Substitutions in a minibinder against a DUF4136 domain-containing protein

The binder covers a sheet of beta strands on a DUF4136 domain-containing protein from a Gammaproteobacteria bacterium. Aromatic and small residues share this surface with charged side chains, and a loop and a stretch of helix border it. The binder has 65 residues and meets the sheet mainly through its second and third helices.

Target sequence: MRSVTALGAVAVALAGCGGTVNLSANFPAPMTQRLPLTAQVQYPVSLREFSHVEEALDTTRWTIALGRPSMRMLDSVLGSCLTLVPVSAAGPAPDLIIEPEIIRFELGVPGRSKVDIPAAWVEFDIRITGSDGAPLTRLRIPGYGEGSHGGGGLGRNLSEAAEYALRDAGATLTQELGQDTAILALIGSRS

Starting binder: MRRALTDEEVRELQAEIEPLYEEFAREDPERAATLARLVEKAAPDPVLYGNMLKFALSFLERWRQ

In silico complex, binder last:
């Protein structure tokens, strides 16, 4: 039974359709006030290696590699909003430990249902704990982006949508960090 | 072609979305809330709103399958 399934899988691979779409955009540091807190960001394997497979209408399969571009976005935003520190066996504990995950990534593919333009929706779940290991807050950060219909091909247009979704999520994260009542209360409890 | 939908087109999309969204919200309320945030954020821009409704319908149809 597995041999027959493996032959079916080999037949799909021999069709040779699609490829990996890598997001090459840079994520400029947001223009924001830095909070007076140190933080360590812990990227789980599920985020670092996150990818999404999308089957286009012509049966082409696109793999959207989101791990590295998501880490680039988060490094830029969190590094602008906070003072990021590395793990140190002997160093002082950071004020915050931040554990981001991607919990959703969806594409709108033109021609599917009523979709007219390429679109993407990304959602981050960002758990923030204090230096004592207690949960401080949790942020659910969506981002939405639209790509152009201009002539780069579907893969490029979908990657553009994904890049705009990451930028939108970054802007939302910047705003929510600056307004989070638990983070603001922590800052206010320090002199 | 990026244009604002007519009121009738919006109502038709909303009618298609509503039962699927209600089912989605029962099964995955946290993610349904996130989708609603995106739709609400798009509402002031009529072109973006129409695109967002089309995206939401496409997602909900695929989710249900």
């Amino acid at each position: 039974m597995r041999s027959v399934t493996a032959l079916g899988a080999v037949a799909v691979a021999l069709a040779g359709c699609g490829g990996t779409v890598n997001l090459s955009a840079n994520f400029p540091a947001p223009m924001t006030q830095r909070l007076p807190l140190t933080a360590q960001v812990q990227y789980p394997v599920s985020l670092r290696e996150f990818s999404h497979v999308e089957e286009a209408l012509d049966t082409t399969r696109w793999t959207i590699a989101l791990g590295r571009p998501s880490m680039r976005m988060l490094d830029s935003v969190l590094g602008s909003c906070l003072t990021l520190v590395p793990v140190s066996a002997a160093g002082p504990a950071p004020d915050l430990i931040i554990e981001p995950e991607i919990i959703r990534f969806e594409l709108g593919v033109p021609g599917r249902s009523k979709v007219d333009i390429p679109a993407a929706w990304v959602e981050f779940d960002i758990r923030i704990t204090g230096s004592d290991g207690a949960p401080l807050t949790r942020l659910r950060i969506p981002g939405y982006g639209e790509g152009s219909h201009g002539g780069g091909g579907l893969g490029r247009n979908l990657s553009e949508a994904a890049e705009y979704a990451l930028r939108d999520a970054g802007a939302t994260l910047t705003q929510e960090l600056g307004q989070d009542t638990a983070i603001l209360a922590l800052i206010g409890s320090r002199s | 072609m990026r244009r604002a939908l007519t009121d009738e087109e919006v109502r038709e999309l909303q009618a298609e979305i509503e039962p699927l969204y209600e089912e989605f919200a029962r099964e995955d309320p946290e993610r349904a809330a996130t989708l609603a945030r995106l739709v609400e954020k798009a509402a002031p821009d009529p072109v973006l709103y129409g695109n967002m409704l089309k995206f939401a319908l496409s997602f909900l149809e695929r989710w249900r399958q």

All structures and binding outcomes here are computed predictions, and none has been measured. Each variant is made from, and compared with, the best design so far, called the template.

The first variant makes M52L in helix 3, where the methionine rests against target Y144. For this binder, M52L is predicted to help binding, and it enters the template. Leucine touches the same tyrosine, so the contacts do not explain the gain, although a less flexible hydrophobic side chain may be easier to hold against the ring.

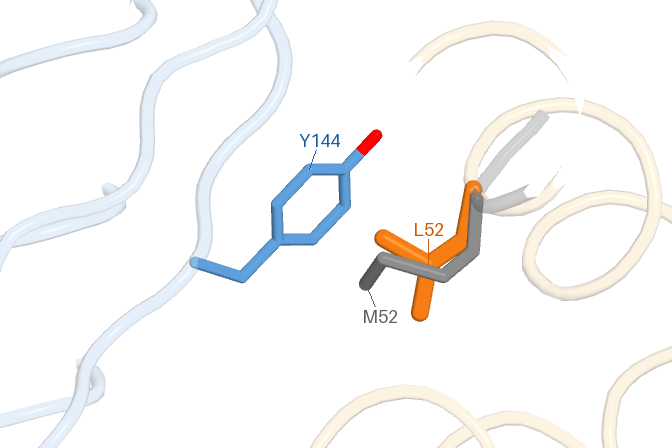
M52L beside target Y144, with the old side chain in gray, the new one in orange and the target in blue. Each close-up shows one of several predicted models, with close polar atoms joined by dashes; the text goes by what most predictions agree on, which may be fewer bonds.

Next come V47I and L48R, also in helix 3. Binder V47 has no lasting contact with the target, while L48 lies against target Y144. As a result of the pair, predicted affinity is gained, and both are carried forward. I47 still makes no steady contact, but R48 keeps the packing and adds a hydrogen bond to the backbone of target Y144. Arginine is the likelier contributor, though this variant cannot separate the two.

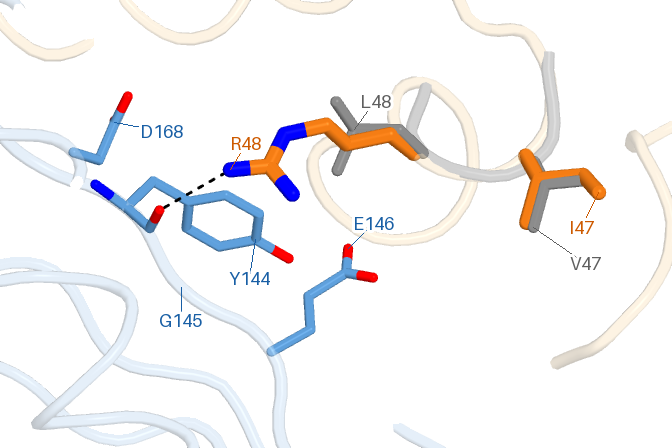
L48R and V47I, with target Y144, G145, E146 and D168.

R48L then restores leucine in place of the arginine bonded to target Y144, leaving binder I47 as it is. For this variant, the modelled interface binds worse, so R48 stays. Leucine touches the tyrosine but has no side-chain donor for its backbone. This isolates the benefit of arginine, probably because it combines a long stem for packing with a hydrogen-bonding tip.

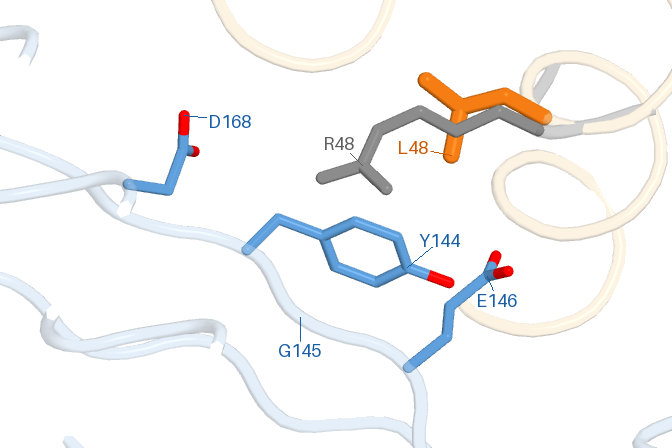
R48L, with target Y144, G145, E146 and D168.

T34Q is paired with L52E. Binder T34, in helix 2, hydrogen-bonds to target E123 and fits against it and P142, while binder L52 meets target Y144. The pair is expected to make the binder far inferior to the template. Q34 keeps the bond but leaves target P142, and nearby binder R37 loses its hold on target P142 and the R140 backbone. E52 puts a charge against the tyrosine ring. Either looser packing or partial burial of that charge could be responsible.

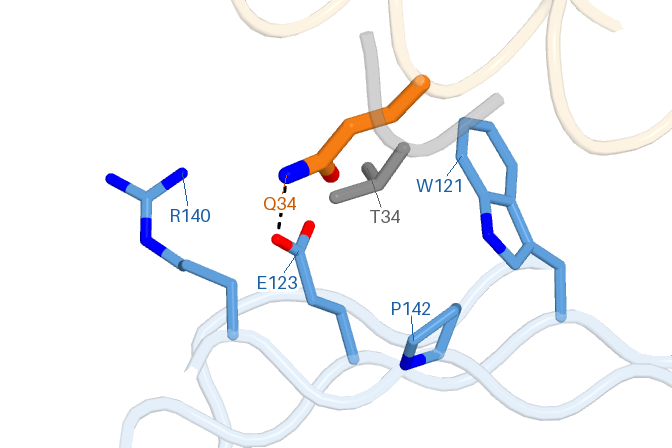
T34Q, with target W121, E123, R140 and P142.

Another variant combines L38P and K54V. Binder L38, in helix 2, nestles among target W121, P142, G143 and Y144. Binder K54, in helix 3, lies along target K114 and forms a salt bridge with target D116. In the prediction, these substitutions greatly hinder binding and are dropped. The binder cannot be placed reliably, so the new contacts are unknown. Proline plausibly distorts the helix, but valine also removes a paired charge.

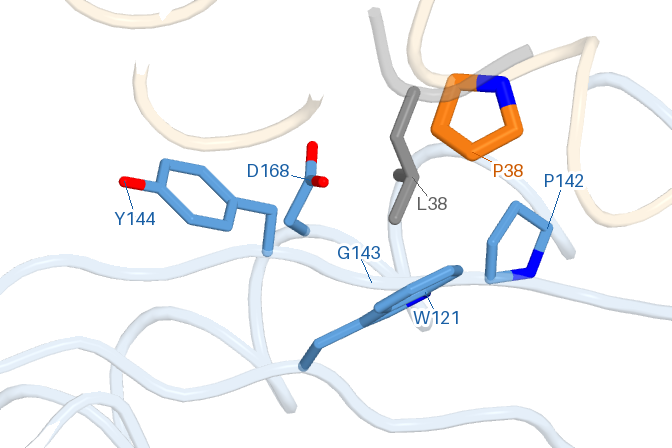
L38P, with target W121, P142, G143 and Y144.

R48M and K54Y replace the arginine bonded to target Y144 and the lysine paired with target D116. As a result, computed affinity is lost, and the template stands. M48 touches the tyrosine without the backbone bond, and Y54 lies against target K114 and V115 without the salt bridge. Contacts also shift farther along helix 3. The earlier leucine result suggests that M48 accounts for some of the loss, leaving the effect of Y54 unresolved.

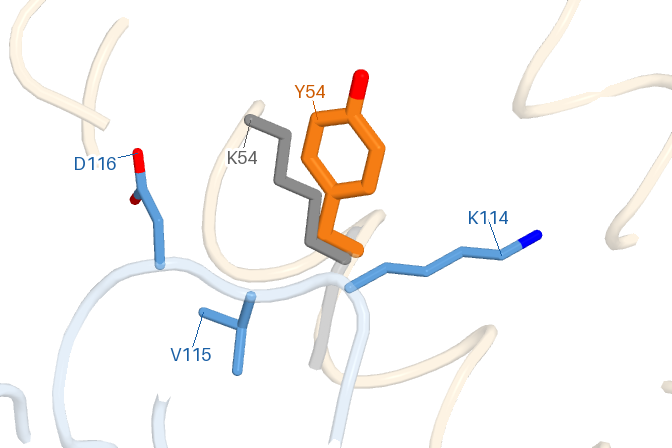
K54Y, with target K114, V115 and D116.

R37P comes with F55W. Binder R37, in helix 2, bonds to the backbone of target R140, leans on P142 and pairs with E176. Binder F55, in helix 3, sits among target E106, L107, G108, A119, W121 and Y144. For this variant, the interface is predicted to bind far worse, and neither substitution is kept. No dependable bound arrangement emerges. Proline may disrupt helix 2, and tryptophan may be too large for the site.

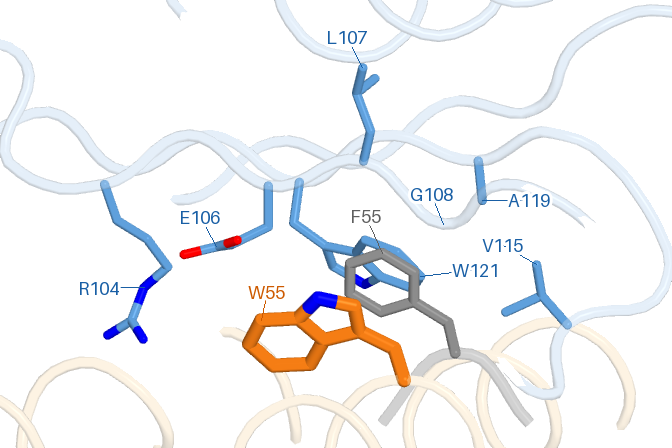
F55W, with target E106, L107, G108, A119 and W121.

L13Y and L35A follow. Binder L13, in helix 1, only grazes target K114, and binder L35, in helix 2, touches target W121. By the prediction, the pair leaves the binder inferior to the template. Y13 now lies against target K114, but binder E16 and L57 lose their contacts with that lysine. A35 still reaches the tryptophan. The tyrosine may displace useful partners, or alanine may cover too little of the ring.

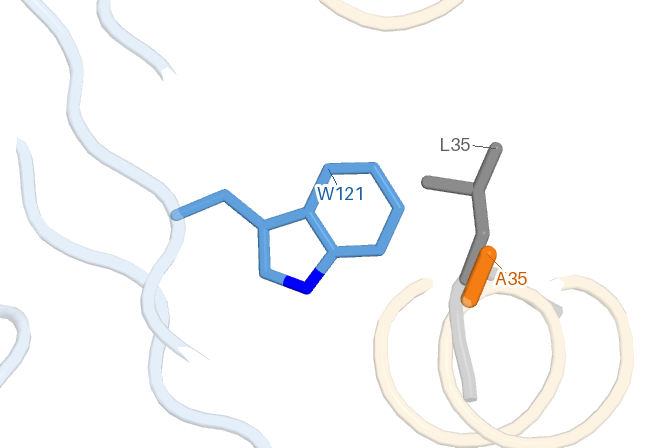
L35A beside target W121.

F55L alone changes the phenylalanine that spans the sheet from target E106, L107 and G108 to A119, W121 and Y144. For this binder, F55L strongly hinders predicted binding and is not kept. Leucine touches target A119, A120 and Y144 but no longer reaches W121 or the E106 to G108 strand. New bonds from binder N51 to the target loop backbone do not compensate. A flat ring probably fills the space above these small target residues better than a shorter, branched side chain.

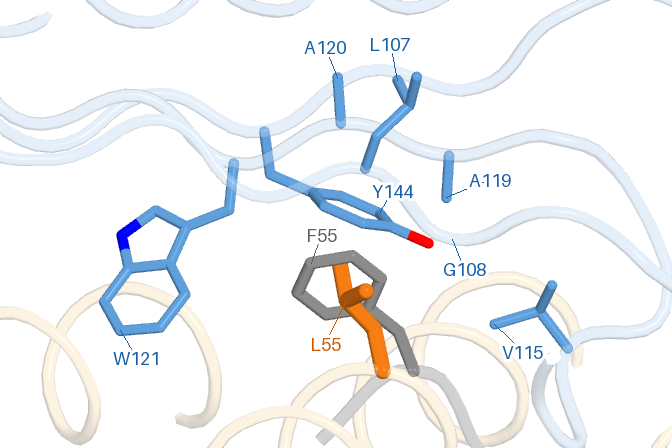
F55L, with target L107, G108, A119, A120, W121 and Y144.

N51R alters a helix 3 asparagine that touches target I117 and hydrogen-bonds to target E146. With this substitution, modelled affinity is lost, so N51 remains. Arginine keeps both neighbors and forms a salt bridge with the glutamate, yet binder E30 and R37 lose contacts around target R140 and P142. The longer side chain may shift the whole binder, so that a local gain costs contacts on the other helix.

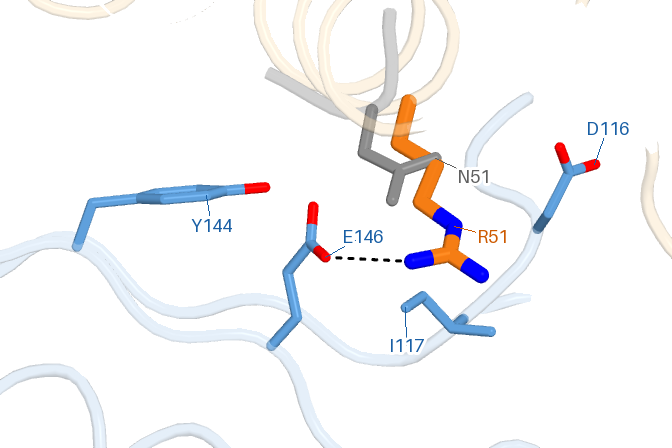
N51R, with target D116, I117, Y144 and E146.

F55L is now combined with E61K. Besides the ring seated by target W121, this replaces a helix 3 glutamate that hydrogen-bonds to target S113. For this variant, the computed interface binds worse, and the template is unchanged. L55 again reaches only target A119, A120 and Y144, and K61 finds no steady partner. The missing ring is the likely cause. The setback is smaller than with F55L alone, which the contacts do not explain.

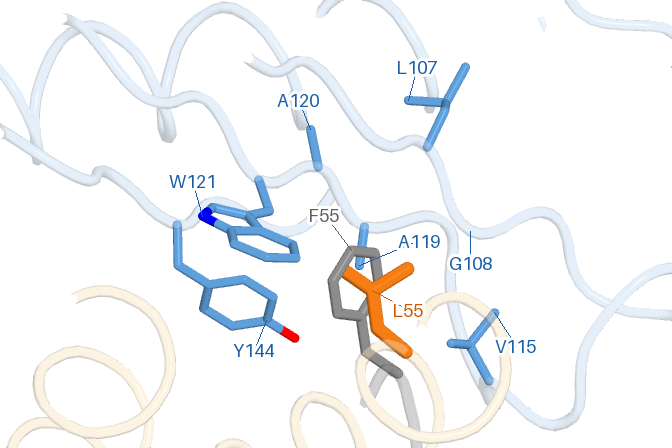
F55L, with target L107, G108, A119, A120, W121 and Y144.

R37Y and R48E replace the binder arginines that bond to the target backbone at R140 and Y144, respectively. Together they are predicted to make the binder far inferior to the template. Y37 still touches target P142 and E48 still touches target Y144, but both backbone bonds and the salt bridge to target E176 disappear. Packing alone seems insufficient, and E48 may also be repelled by target E146 and D168.

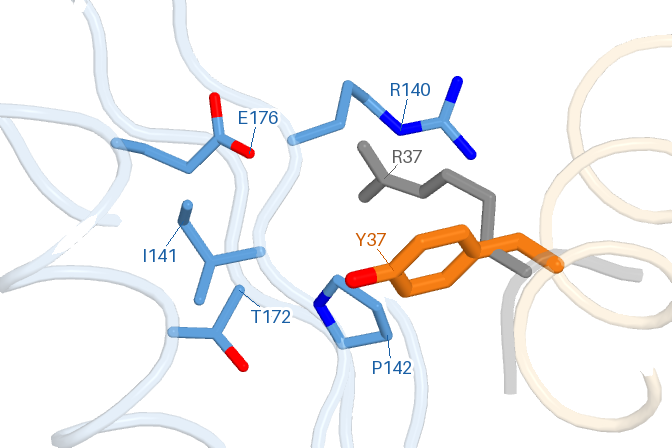
R37Y, with target R140, P142, T172 and E176.

L38K and F55Y change residues that both contact target W121 and Y144. For this binder, the pair is expected to hinder binding severely, and it is set aside. The modelled complex is too uncertain for its contacts to be read. Lysine would bring a charge, and tyrosine a hydroxyl, into a largely nonpolar patch, and either could be costly to bury.

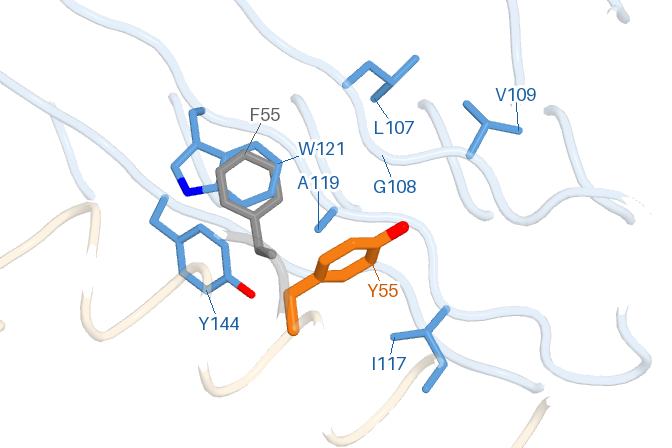
F55Y, with target L107, G108, A119, W121 and Y144.

K41R exchanges a helix 2 lysine that forms a salt bridge with target D168 and a hydrogen bond with target T172. As a result, predicted affinity is neither clearly gained nor lost, and the template keeps K41. Arginine preserves the salt bridge without the threonine bond, suggesting that either positive side chain serves here.

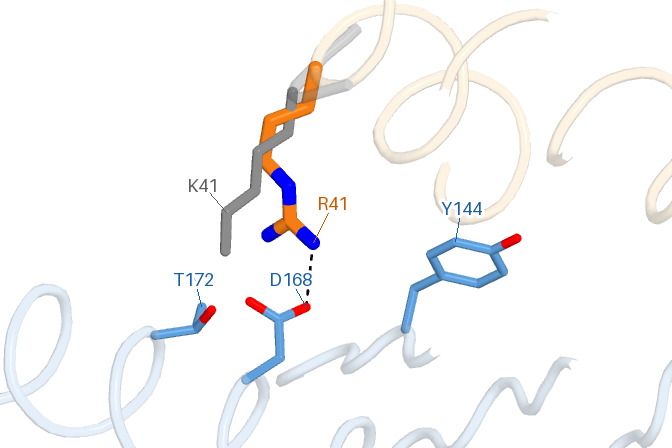
K41R, with target Y144, D168 and T172.

F55Y is next paired with F59E. Both binder phenylalanines touch target E106 and W121, and F59, a turn farther along helix 3, also meets target R104. For this variant, the interface binds far worse in the prediction, and both phenylalanines stay. No trustworthy placement is found. Making this aromatic patch more polar is a plausible cause. Both variants with Y55 fare badly, but neither tests it alone.

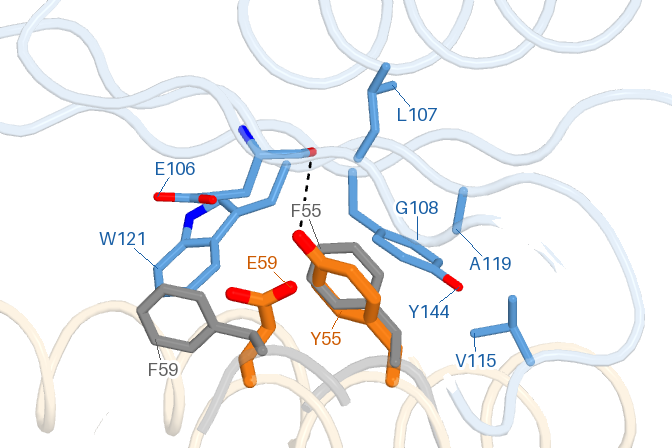
F55Y and F59E, with target E106, G108, A119, W121 and Y144.

Q14M accompanies R31S. Binder Q14, in helix 1, has no stable target contact. Binder R31, in helix 2, touches target W121 and pairs with target E123, but also presses against the like charge of target R104. The pair is predicted to make the binder superior to the template, and both are kept. M14 makes no steady contact, while S31 hydrogen-bonds to target R104 and R140, and binder D28 gains a salt bridge with target R104. Relief of charge repulsion is the likely reason, though a contribution from M14 cannot be excluded.

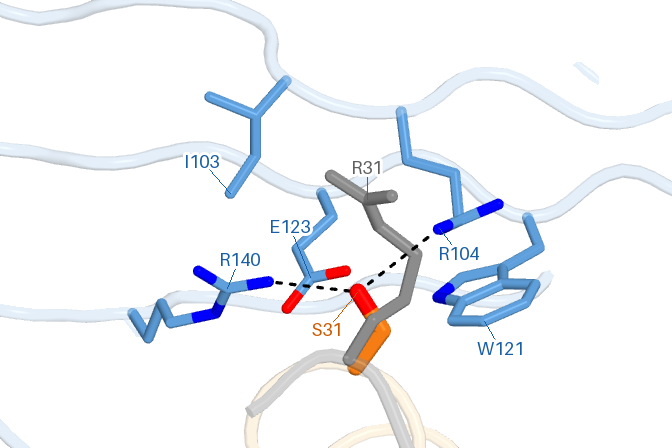
R31S, with target R104, W121, E123 and R140.

That variant is the best design overall. It carries Q14M, R31S, V47I, L48R and M52L, has a confidently modelled interface, and is predicted to bind far better than the start.

Final binder: MRRALTDEEVRELMAEIEPLYEEFAREDPESAATLARLVEKAAPDPIRYGNLLKFALSFLERWRQ

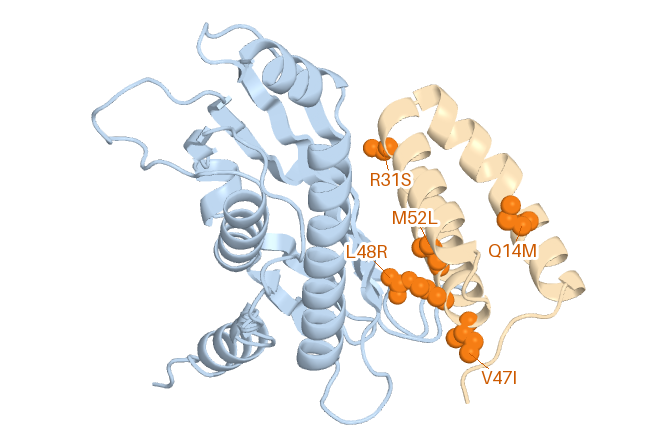
The whole final complex, with the target in pale blue, the binder in pale orange and side chains that differ from the start as orange spheres.

The predictions favor a hydrophobic center over target W121, P142 and Y144. Phenylalanine at binder position 55 has the clearest support, and leucine is preferred to methionine at 52. Binder L35, L38 and F59 complete this patch, with T34 beside it, though each was changed only alongside another substitution.

Around that center, the predictions favor polar side chains matched to their neighbors. On the binder, these are arginine at 48 and probably 37 to reach the target backbone, asparagine over arginine at 51, lysine or arginine at 41 facing target D168, and perhaps lysine at 54 facing target D116. A small, neutral hydrogen-bonding residue appears to suit position 31, between the target's arginines. The predictions argue against shrinking binder F55 to leucine and, less directly, against prolines in helix 2, added charges or hydroxyls in the hydrophobic center, and positive charge beside target R104.